The surface covered by the binder combined strands, short helical stretches and loops, mixing hydrophobic side chains with polar and charged ones. It belonged to a protein of unassigned function from Methylobacteriaceae, possibly a single domain of that protein.

Target sequence: MIQENAASLMPTLRGRHLYADQGVRVGRVREVRVGQDGTTLLAIVARRRLLGGGEIGIPVSTLSQVGPVLTMRGTRDTIRAIPPL

The binder was a nanobody, starting from this sequence: AVQLQASGGGFVQPGGSLRLSCAASGFSLWVSSMGWFRQAPGKEREFVSAIVSSGGRTYYADSVKGRFTISRDNSKNTVYLQMNSLRAEDTATYYCAALVAYTKDPSNLKIYYYWGQGTQVTVSS

Structure prediction before any mutation:
Amino acid sequence: MIQENAASLMPTLRGRHLYADQGVRVGRVREVRVGQDGTTLLAIVARRRLLGGGEIGIPVSTLSQVGPVLTMRGTRDTIRAIPPL
Amino acid sequence: AVQLQASGGGFVQPGGSLRLSCAASGFSLWVSSMGWFRQAPGKEREFVSAIVSSGGRTYYADSVKGRFTISRDNSKNTVYLQMNSLRAEDTATYYCAALVAYTKDPSNLKIYYYWGQGTQVTVSS
């Protein structure tokens, strides 16, 4: 996993679609924000309405790429249960 | 793949202490928050404590506040639960788990994707 400055990651992640397990489409990355600890980078994701909507924070270090696809771990139910920011 | 290994359970008298450990491994790993849950026979699994990776903020169920302390050693990818002043009602299988997303309220077990094997804690009366 990679930890980088939020400003350096924002251009590469902004606007990308995020997927979870079995192709579940989570939503789009709006920005990268530094968490309350001052060091943890969070991708701020506009979660799809069918999954509960709102914005959720996903640690950038838990994101992966499979070819051109940006992914995280989580089932549909896991993603739906994440409280919005 | 992420693996979580809980250990440190045992048999202890009321008023005693135990320290549980949860070691985490894997490439996609250990940048998330970690939590402890417990399940007594015939009861549902319940939240005990969590530590959020962002800032190390800690959370406790009301029933354990002041008696249990969660802590983290990032160099070993390990989370600890120090359990003091143990009571018979603390008897349960204790499970560690890891979150997939940031939250201000880590007590919802549905947001934990990774789960360890349980470790048994028995407090004899």
């Amino acid at each position: 996993m990679i930890q980088e400055n939020a400003a350096s990651l924002m251009p590469t992640l902004r606007g990308r679609h995020l997927y979870a397990d079995q192709g579940v489409r989570v939503g789009r990355v709006r920005e990268v924000r530094v968490g309350q600890d001052g060091t943890t980078l969070l991708a701020i994701v506009a979660r799809r309405r069918l999954l509960g909507g709102g914005e959720i924070g996903i640690p950038v270090s838990t994101l992966s790429q499979v070819g051109p696809v940006l992914t995280m771990r989580g089932t549909r139910d896991t993603i739906r249960a994440i409280p919005p920011l | 793949a992420v693996q979580l290994q809980a250990s440190g359970g045992g048999f202890v008298q009321p008023g005693g202490s135990l320290r549980l450990s949860c070691a985490a491994s894997g490439f996609s790993l250990w940048v998330s928050s970690m939590g402890w849950f417990r399940q007594a026979p015939g009861k549902e699994r319940e939240f005990v404590s969590a530590i959020v990776s962002s800032g190390g903020r800690t959370y406790y169920a009301d029933s354990v506040k002041g008696r249990f302390t969660i802590s983290r050693d990032n160099s070993k990818n390990t989370v600890y639960l120090q359990m003091n002043s143990l009571r018979a009602e603390d008897t349960a299988t204790y499970y560690c788990a890891a979150l997939v997303a940031y939250t201000k309220d880590p007590s919802n077990l549905k947001i934990y994707y990774y789960w360890g094997q349980g470790t048994q804690v028995t407090v004899s009366s």

All structures and binding outcomes here were computed predictions, not measurements. Residues were numbered sequentially along each chain, not by an antibody scheme. Each candidate carried one swap in a binding loop (CDR) of the incumbent, the best design so far.

## Candidate 1: p.Tyr113Trp

This swap enlarged Tyr113 in CDR3, whose contacts were unknown because the starting binder could not be placed reliably. The incumbent was predicted to remain the better binder. The candidate's placement was also uncertain, leaving no structural explanation.

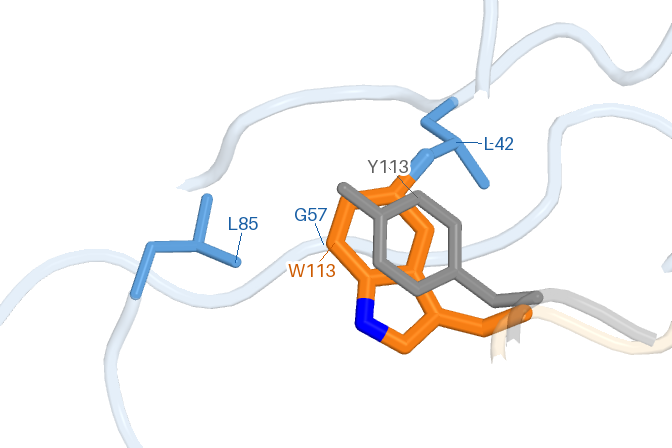
The p.Tyr113Trp swap, with the old binder laid onto the new pose, the old side chain gray, the new one orange, and target Leu42, Gly57 and Leu85 blue. Only one of the repeated predictions is pictured each time, with dashes for its possible hydrogen bonds; the description keeps to bonds found in a majority of the models.

## Candidate 2: p.Thr103Val

Thr103 in CDR3, also without assignable contacts, traded its hydroxyl for a methyl group. Binding, as modelled, would probably be compromised. No dependable pose emerged to show why.

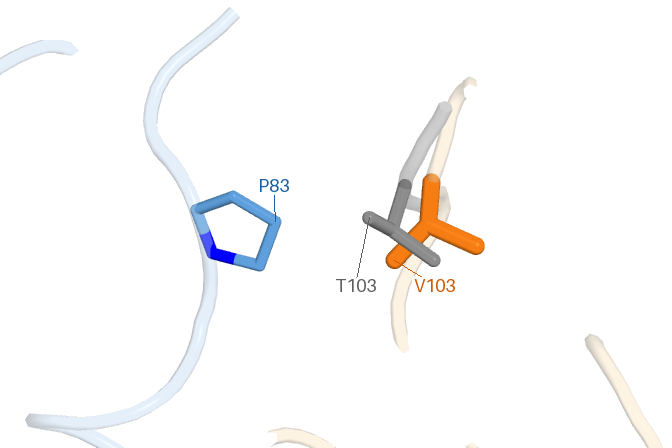
The p.Thr103Val swap with target Pro83.

## Candidate 3: p.Ser32Tyr

Ser32 in CDR1, its partners unknown, became tyrosine. The predicted effect on binding was strongly favorable, and this candidate became the incumbent. The binder now had a defined pose, with Tyr32 against target Thr62. The ring plausibly reached a surface that serine could not.

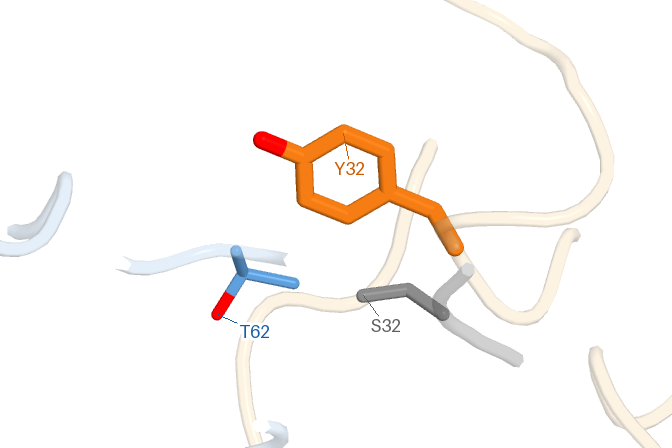
The p.Ser32Tyr swap with target Thr62.

## Candidate 4: p.Tyr102Ser

Tyr102 in CDR3 lay against target Leu42, Gly57 and Leu85 and shared a backbone hydrogen bond with Gly57. With serine there, the binder was expected to bind far less avidly. Its pose became uncertain, suggesting that the ring had anchored the loop.

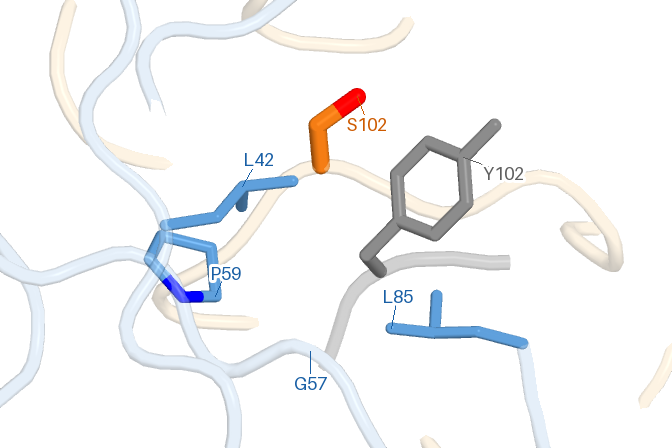
The p.Tyr102Ser variant laid onto the earlier pose, with target Leu42, Gly57, Pro59 and Leu85.

## Candidate 5: p.Val100Leu

Val100 in CDR3 only grazed target Ile58, Pro59, Thr62, Met72, Arg73 and Thr78. Leucine was a predicted setback. It rested against Arg73, but its extra length may have fitted this enclosed spot less well.

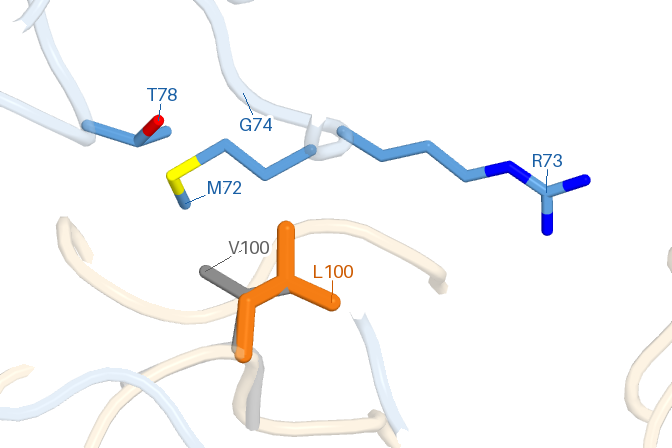
The p.Val100Leu swap with target Met72, Arg73, Gly74 and Thr78.

## Candidate 6: p.Ser54Asn

Ser54 in CDR2 hydrogen-bonded to target Asp37 and Thr40. Given asparagine, the model expected essentially unaltered binding, so serine stayed. Asn54 bonded to target Thr39 and Thr40, apparently an even trade along this polar loop.

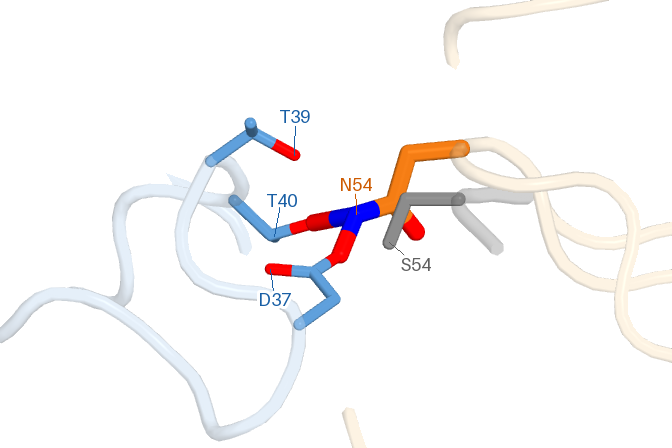
The p.Ser54Asn swap with target Asp37, Thr39 and Thr40.

## Candidate 7: p.Val52Arg

Val52 in CDR2, which had no lasting contact with the target, became arginine. The incumbent was predicted to be outperformed, and the swap was kept. Arg52 formed a salt bridge with target Asp37, so reach and complementary charge probably helped. Binder Tyr102 also gained contact with target Gly35 and a hydrogen bond to the Gln36 backbone, while leaving Leu85.

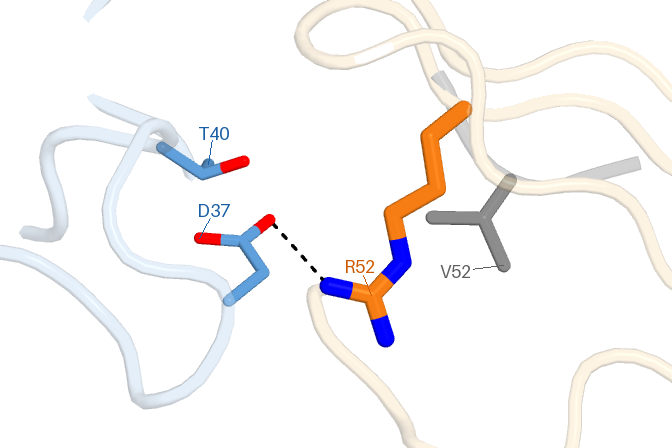
The p.Val52Arg swap with target Asp37 and Thr40.

## Candidate 8: p.Thr103Val

This swap returned in a binder carrying Tyr32 and Arg52, where Thr103 brushed target Pro83. Modelled binding would probably be improved, and valine was carried forward. Val103 settled against Pro83, whose nonpolar ring likely suited a methyl better than a hydroxyl, while binder Lys110 eased off target Ala81. The contrast with candidate 2 showed that a swap's predicted value depended on the surrounding sequence.

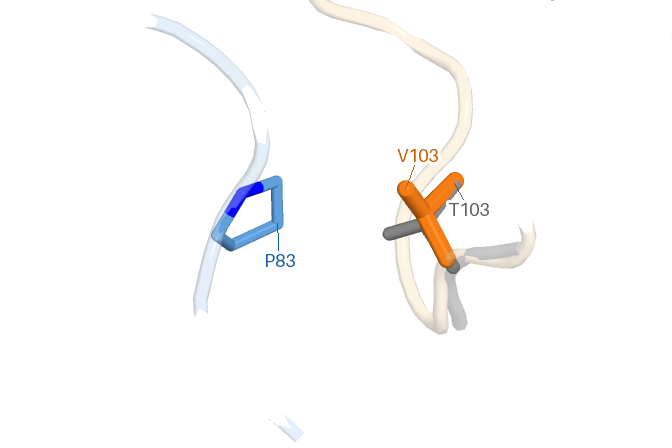
The p.Thr103Val swap with target Pro83.

## Candidate 9: p.Trp30Ser

Trp30 in CDR1 made only glancing contact with target Ser61. The computed effect of serine was about neutral, and tryptophan stayed. Ser30 had no persistent partner, implying that the large ring had contributed little.

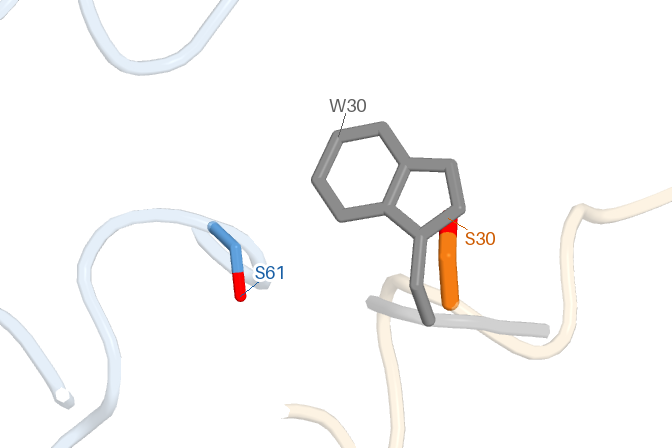
The p.Trp30Ser swap with target Ser61.

## Candidate 10: p.Val31Ser

Val31 in CDR1 leaned on target Thr62 and hydrogen-bonded through its backbone to Ser61. With serine, the binder was predicted to bind much as before, and the incumbent stood. Ser31 kept that bond, lay against Ser61 and also bonded to its backbone, perhaps offsetting the lost Thr62 contact.

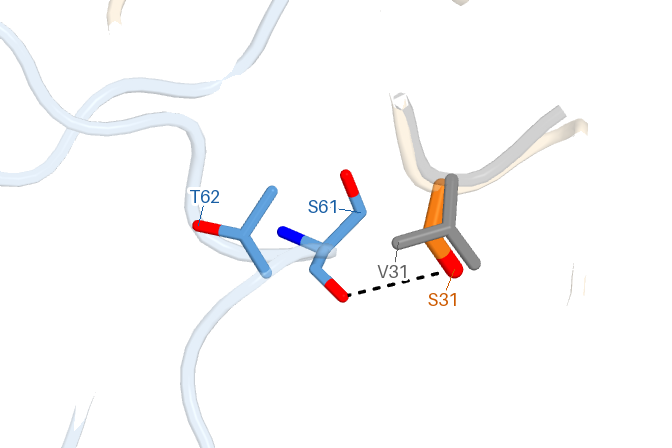
The p.Val31Ser swap with target Ser61 and Thr62.

## Candidate 11: p.Tyr113Gly

Binder Tyr113 now hydrogen-bonded to target Asp21 and lay across Asp21, Arg73 and Gly74. Glycine was predicted to be a major setback. It held no steady contact, and binder Tyr102 lost its packing against target Gly57. Removing the ring probably both emptied a patch and loosened CDR3.

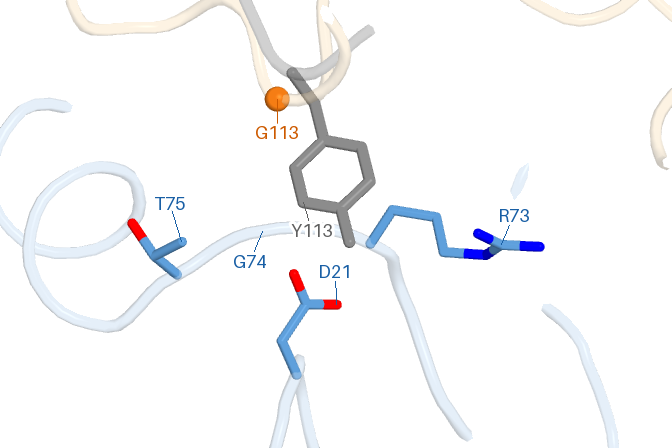
The p.Tyr113Gly swap with target Asp21, Arg73, Gly74 and Thr75.

## Candidate 12: p.Val31His

Binder Val31, still engaging target Ser61 and Thr62, became histidine. Given this swap, the model expected diminished binding. His31 pressed on Ser61 without the backbone hydrogen bond, and binder Tyr102 lost packing against target Gly57 and Pro59. Since serine had been tolerated, bulk seemed a likelier cause than polarity.

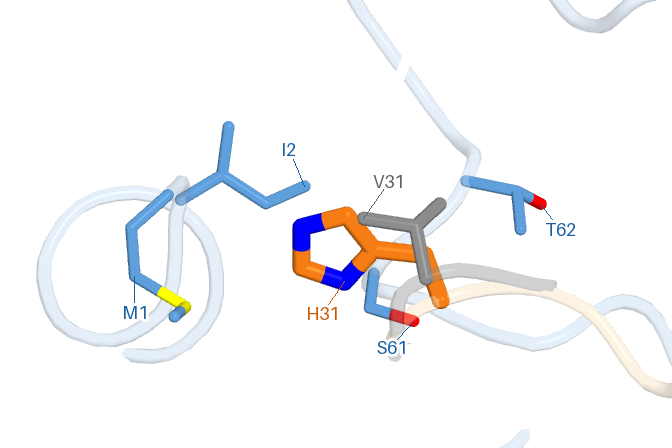
The p.Val31His swap with target Met1, Ile2, Ser61 and Thr62.

## Candidate 13: p.Lys110Gly

Lys110 in CDR3, which skimmed target Thr78 and Ala81, became glycine. The incumbent was predicted to be by far the better binder. Gly110 skimmed the same residues and Asp77, so local contacts did not explain the drop. Elsewhere, binder Val31 lost its bond to target Ser61, and binder Val100 came off target Met72. Glycine may have made the loop too flexible.

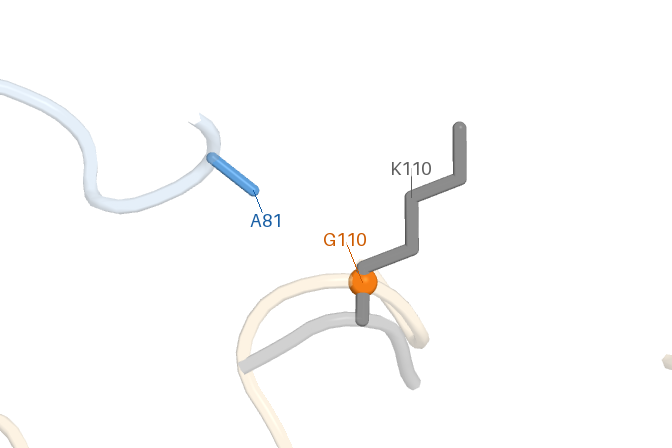
The p.Lys110Gly swap with target Ala81.

## Candidate 14: p.Ile111Ser

Ile111 in CDR3 nestled against target Ala81 and Ile82. With serine, modelled binding would probably be severely compromised. The candidate had no reliable pose, presumably because a small polar side chain could not cover this hydrophobic patch.

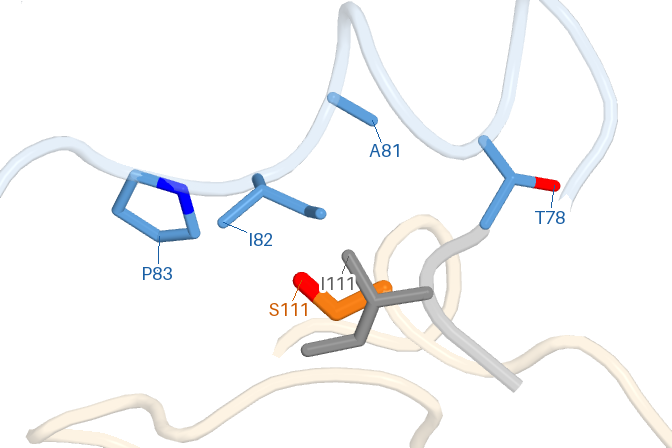
The p.Ile111Ser swap with target Thr78, Ala81, Ile82 and Pro83.

## Candidate 15: p.Tyr102Asn

Binder Tyr102 by now touched target Gly35, Asp37, Thr40, Leu42, Gly57 and Pro59. It hydrogen-bonded to the backbones of Gln36 and Asp37 and retained its backbone pairing with Gly57. The predicted effect of asparagine was strongly detrimental. The binder could no longer be placed with confidence, suggesting that a short amide could not bridge the target's strands and loop.

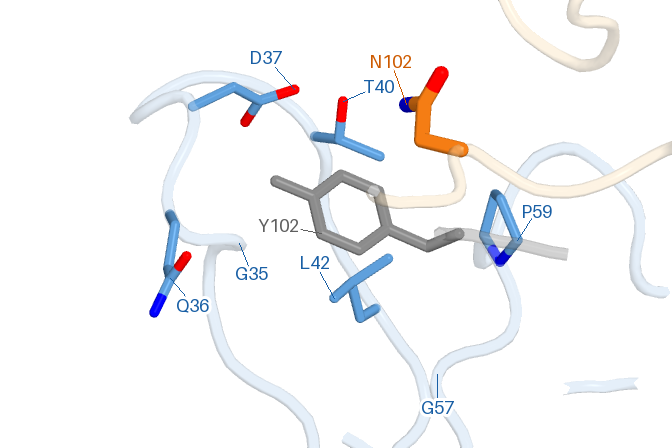
The p.Tyr102Asn variant laid onto the earlier pose, with target Gly35, Gln36, Asp37, Thr40, Leu42, Gly57 and Pro59.

## Candidate 16: p.Ala101Val

Ala101 in CDR3 sat against target Ile82. With valine, the binder was expected to bind far less avidly. Val101 added target Ile58, while binder Val100 exchanged target Met72 for Arg73 and a backbone hydrogen bond to Thr62. However, binder Val31 lost its bond to target Ser61, and binder Tyr102 left target Gly35. The added bulk may have shifted the binder, outweighing the new contacts.

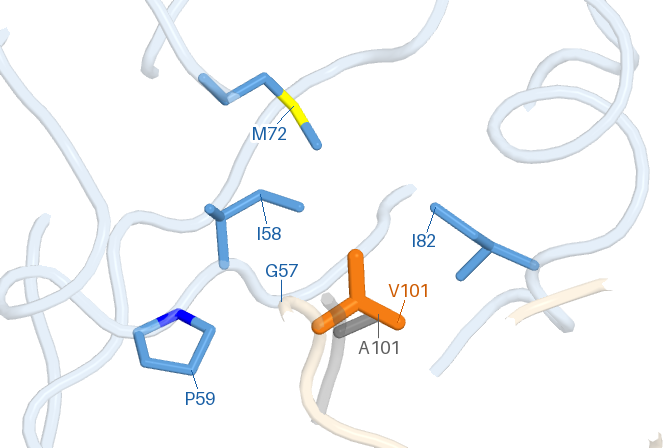
The p.Ala101Val swap with target Gly57, Ile58, Pro59, Met72 and Ile82.

## Candidate 17: p.Tyr102Leu

Binder Tyr102, spanning the target from Leu42 and Gly57 to the Asp37 loop, became leucine. This was likely a large setback for predicted binding. Leu102 kept only the Leu42 contact and the Gly57 backbone pairing, and binder Val31 lost its bond to target Ser61. Hydrophobicity alone apparently could not replace tyrosine's reach, ring and hydroxyl.

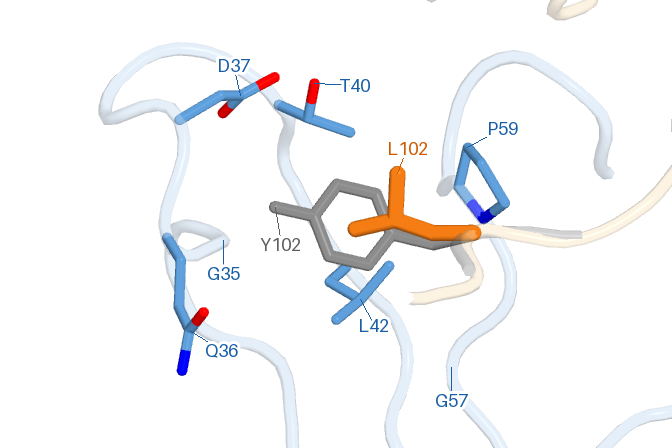
The p.Tyr102Leu swap with target Gly35, Gln36, Asp37, Thr40, Leu42, Gly57 and Pro59.

## The final incumbent

The best design was candidate 8, carrying p.Ser32Tyr + p.Val52Arg + p.Thr103Val. It had a confidently modelled interface and was predicted to bind far better than the start.

Final sequence: AVQLQASGGGFVQPGGSLRLSCAASGFSLWVYSMGWFRQAPGKEREFVSAIRSSGGRTYYADSVKGRFTISRDNSKNTVYLQMNSLRAEDTATYYCAALVAYVKDPSNLKIYYYWGQGTQVTVSS

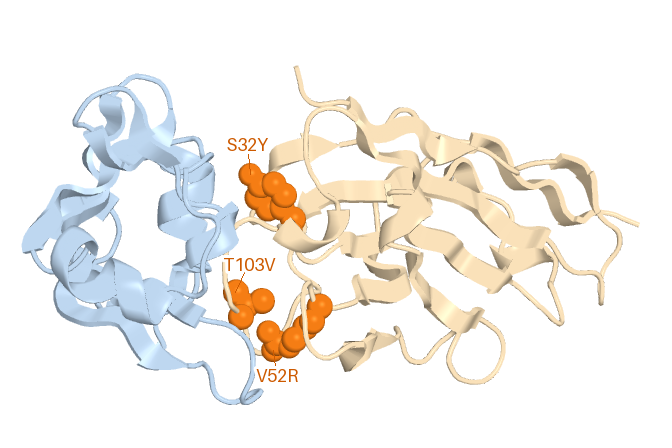
The whole final complex, with the target pale blue, the binder pale orange and side chains differing from the start as orange spheres.

The predictions favored an interface carried mainly by the binder's CDR3. Tyr102 reached from target Leu42 and Gly57 to the Asp37 loop, hydrophobic Ile111 covered target Ala81 and Ile82, and Tyr113 met target Asp21 and Arg73. Binder Tyr114 also engaged Arg73 but was never varied.

They also favored tyrosine at binder position 32, against target Thr62, and arginine at 52, although its salt bridge to target Asp37 was not among the final complex's steady contacts. With those in place, nonpolar valine at binder position 103 suited target Pro83. Binder position 54 accepted serine or asparagine, 31 valine or serine, and 30 tryptophan or serine.

The predictions disfavored shrinking binder Tyr102, Ile111 or Tyr113, placing glycine at 110, and adding bulk at 31, 100 or 101, where compact side chains appeared to let the rest of the interface stay seated.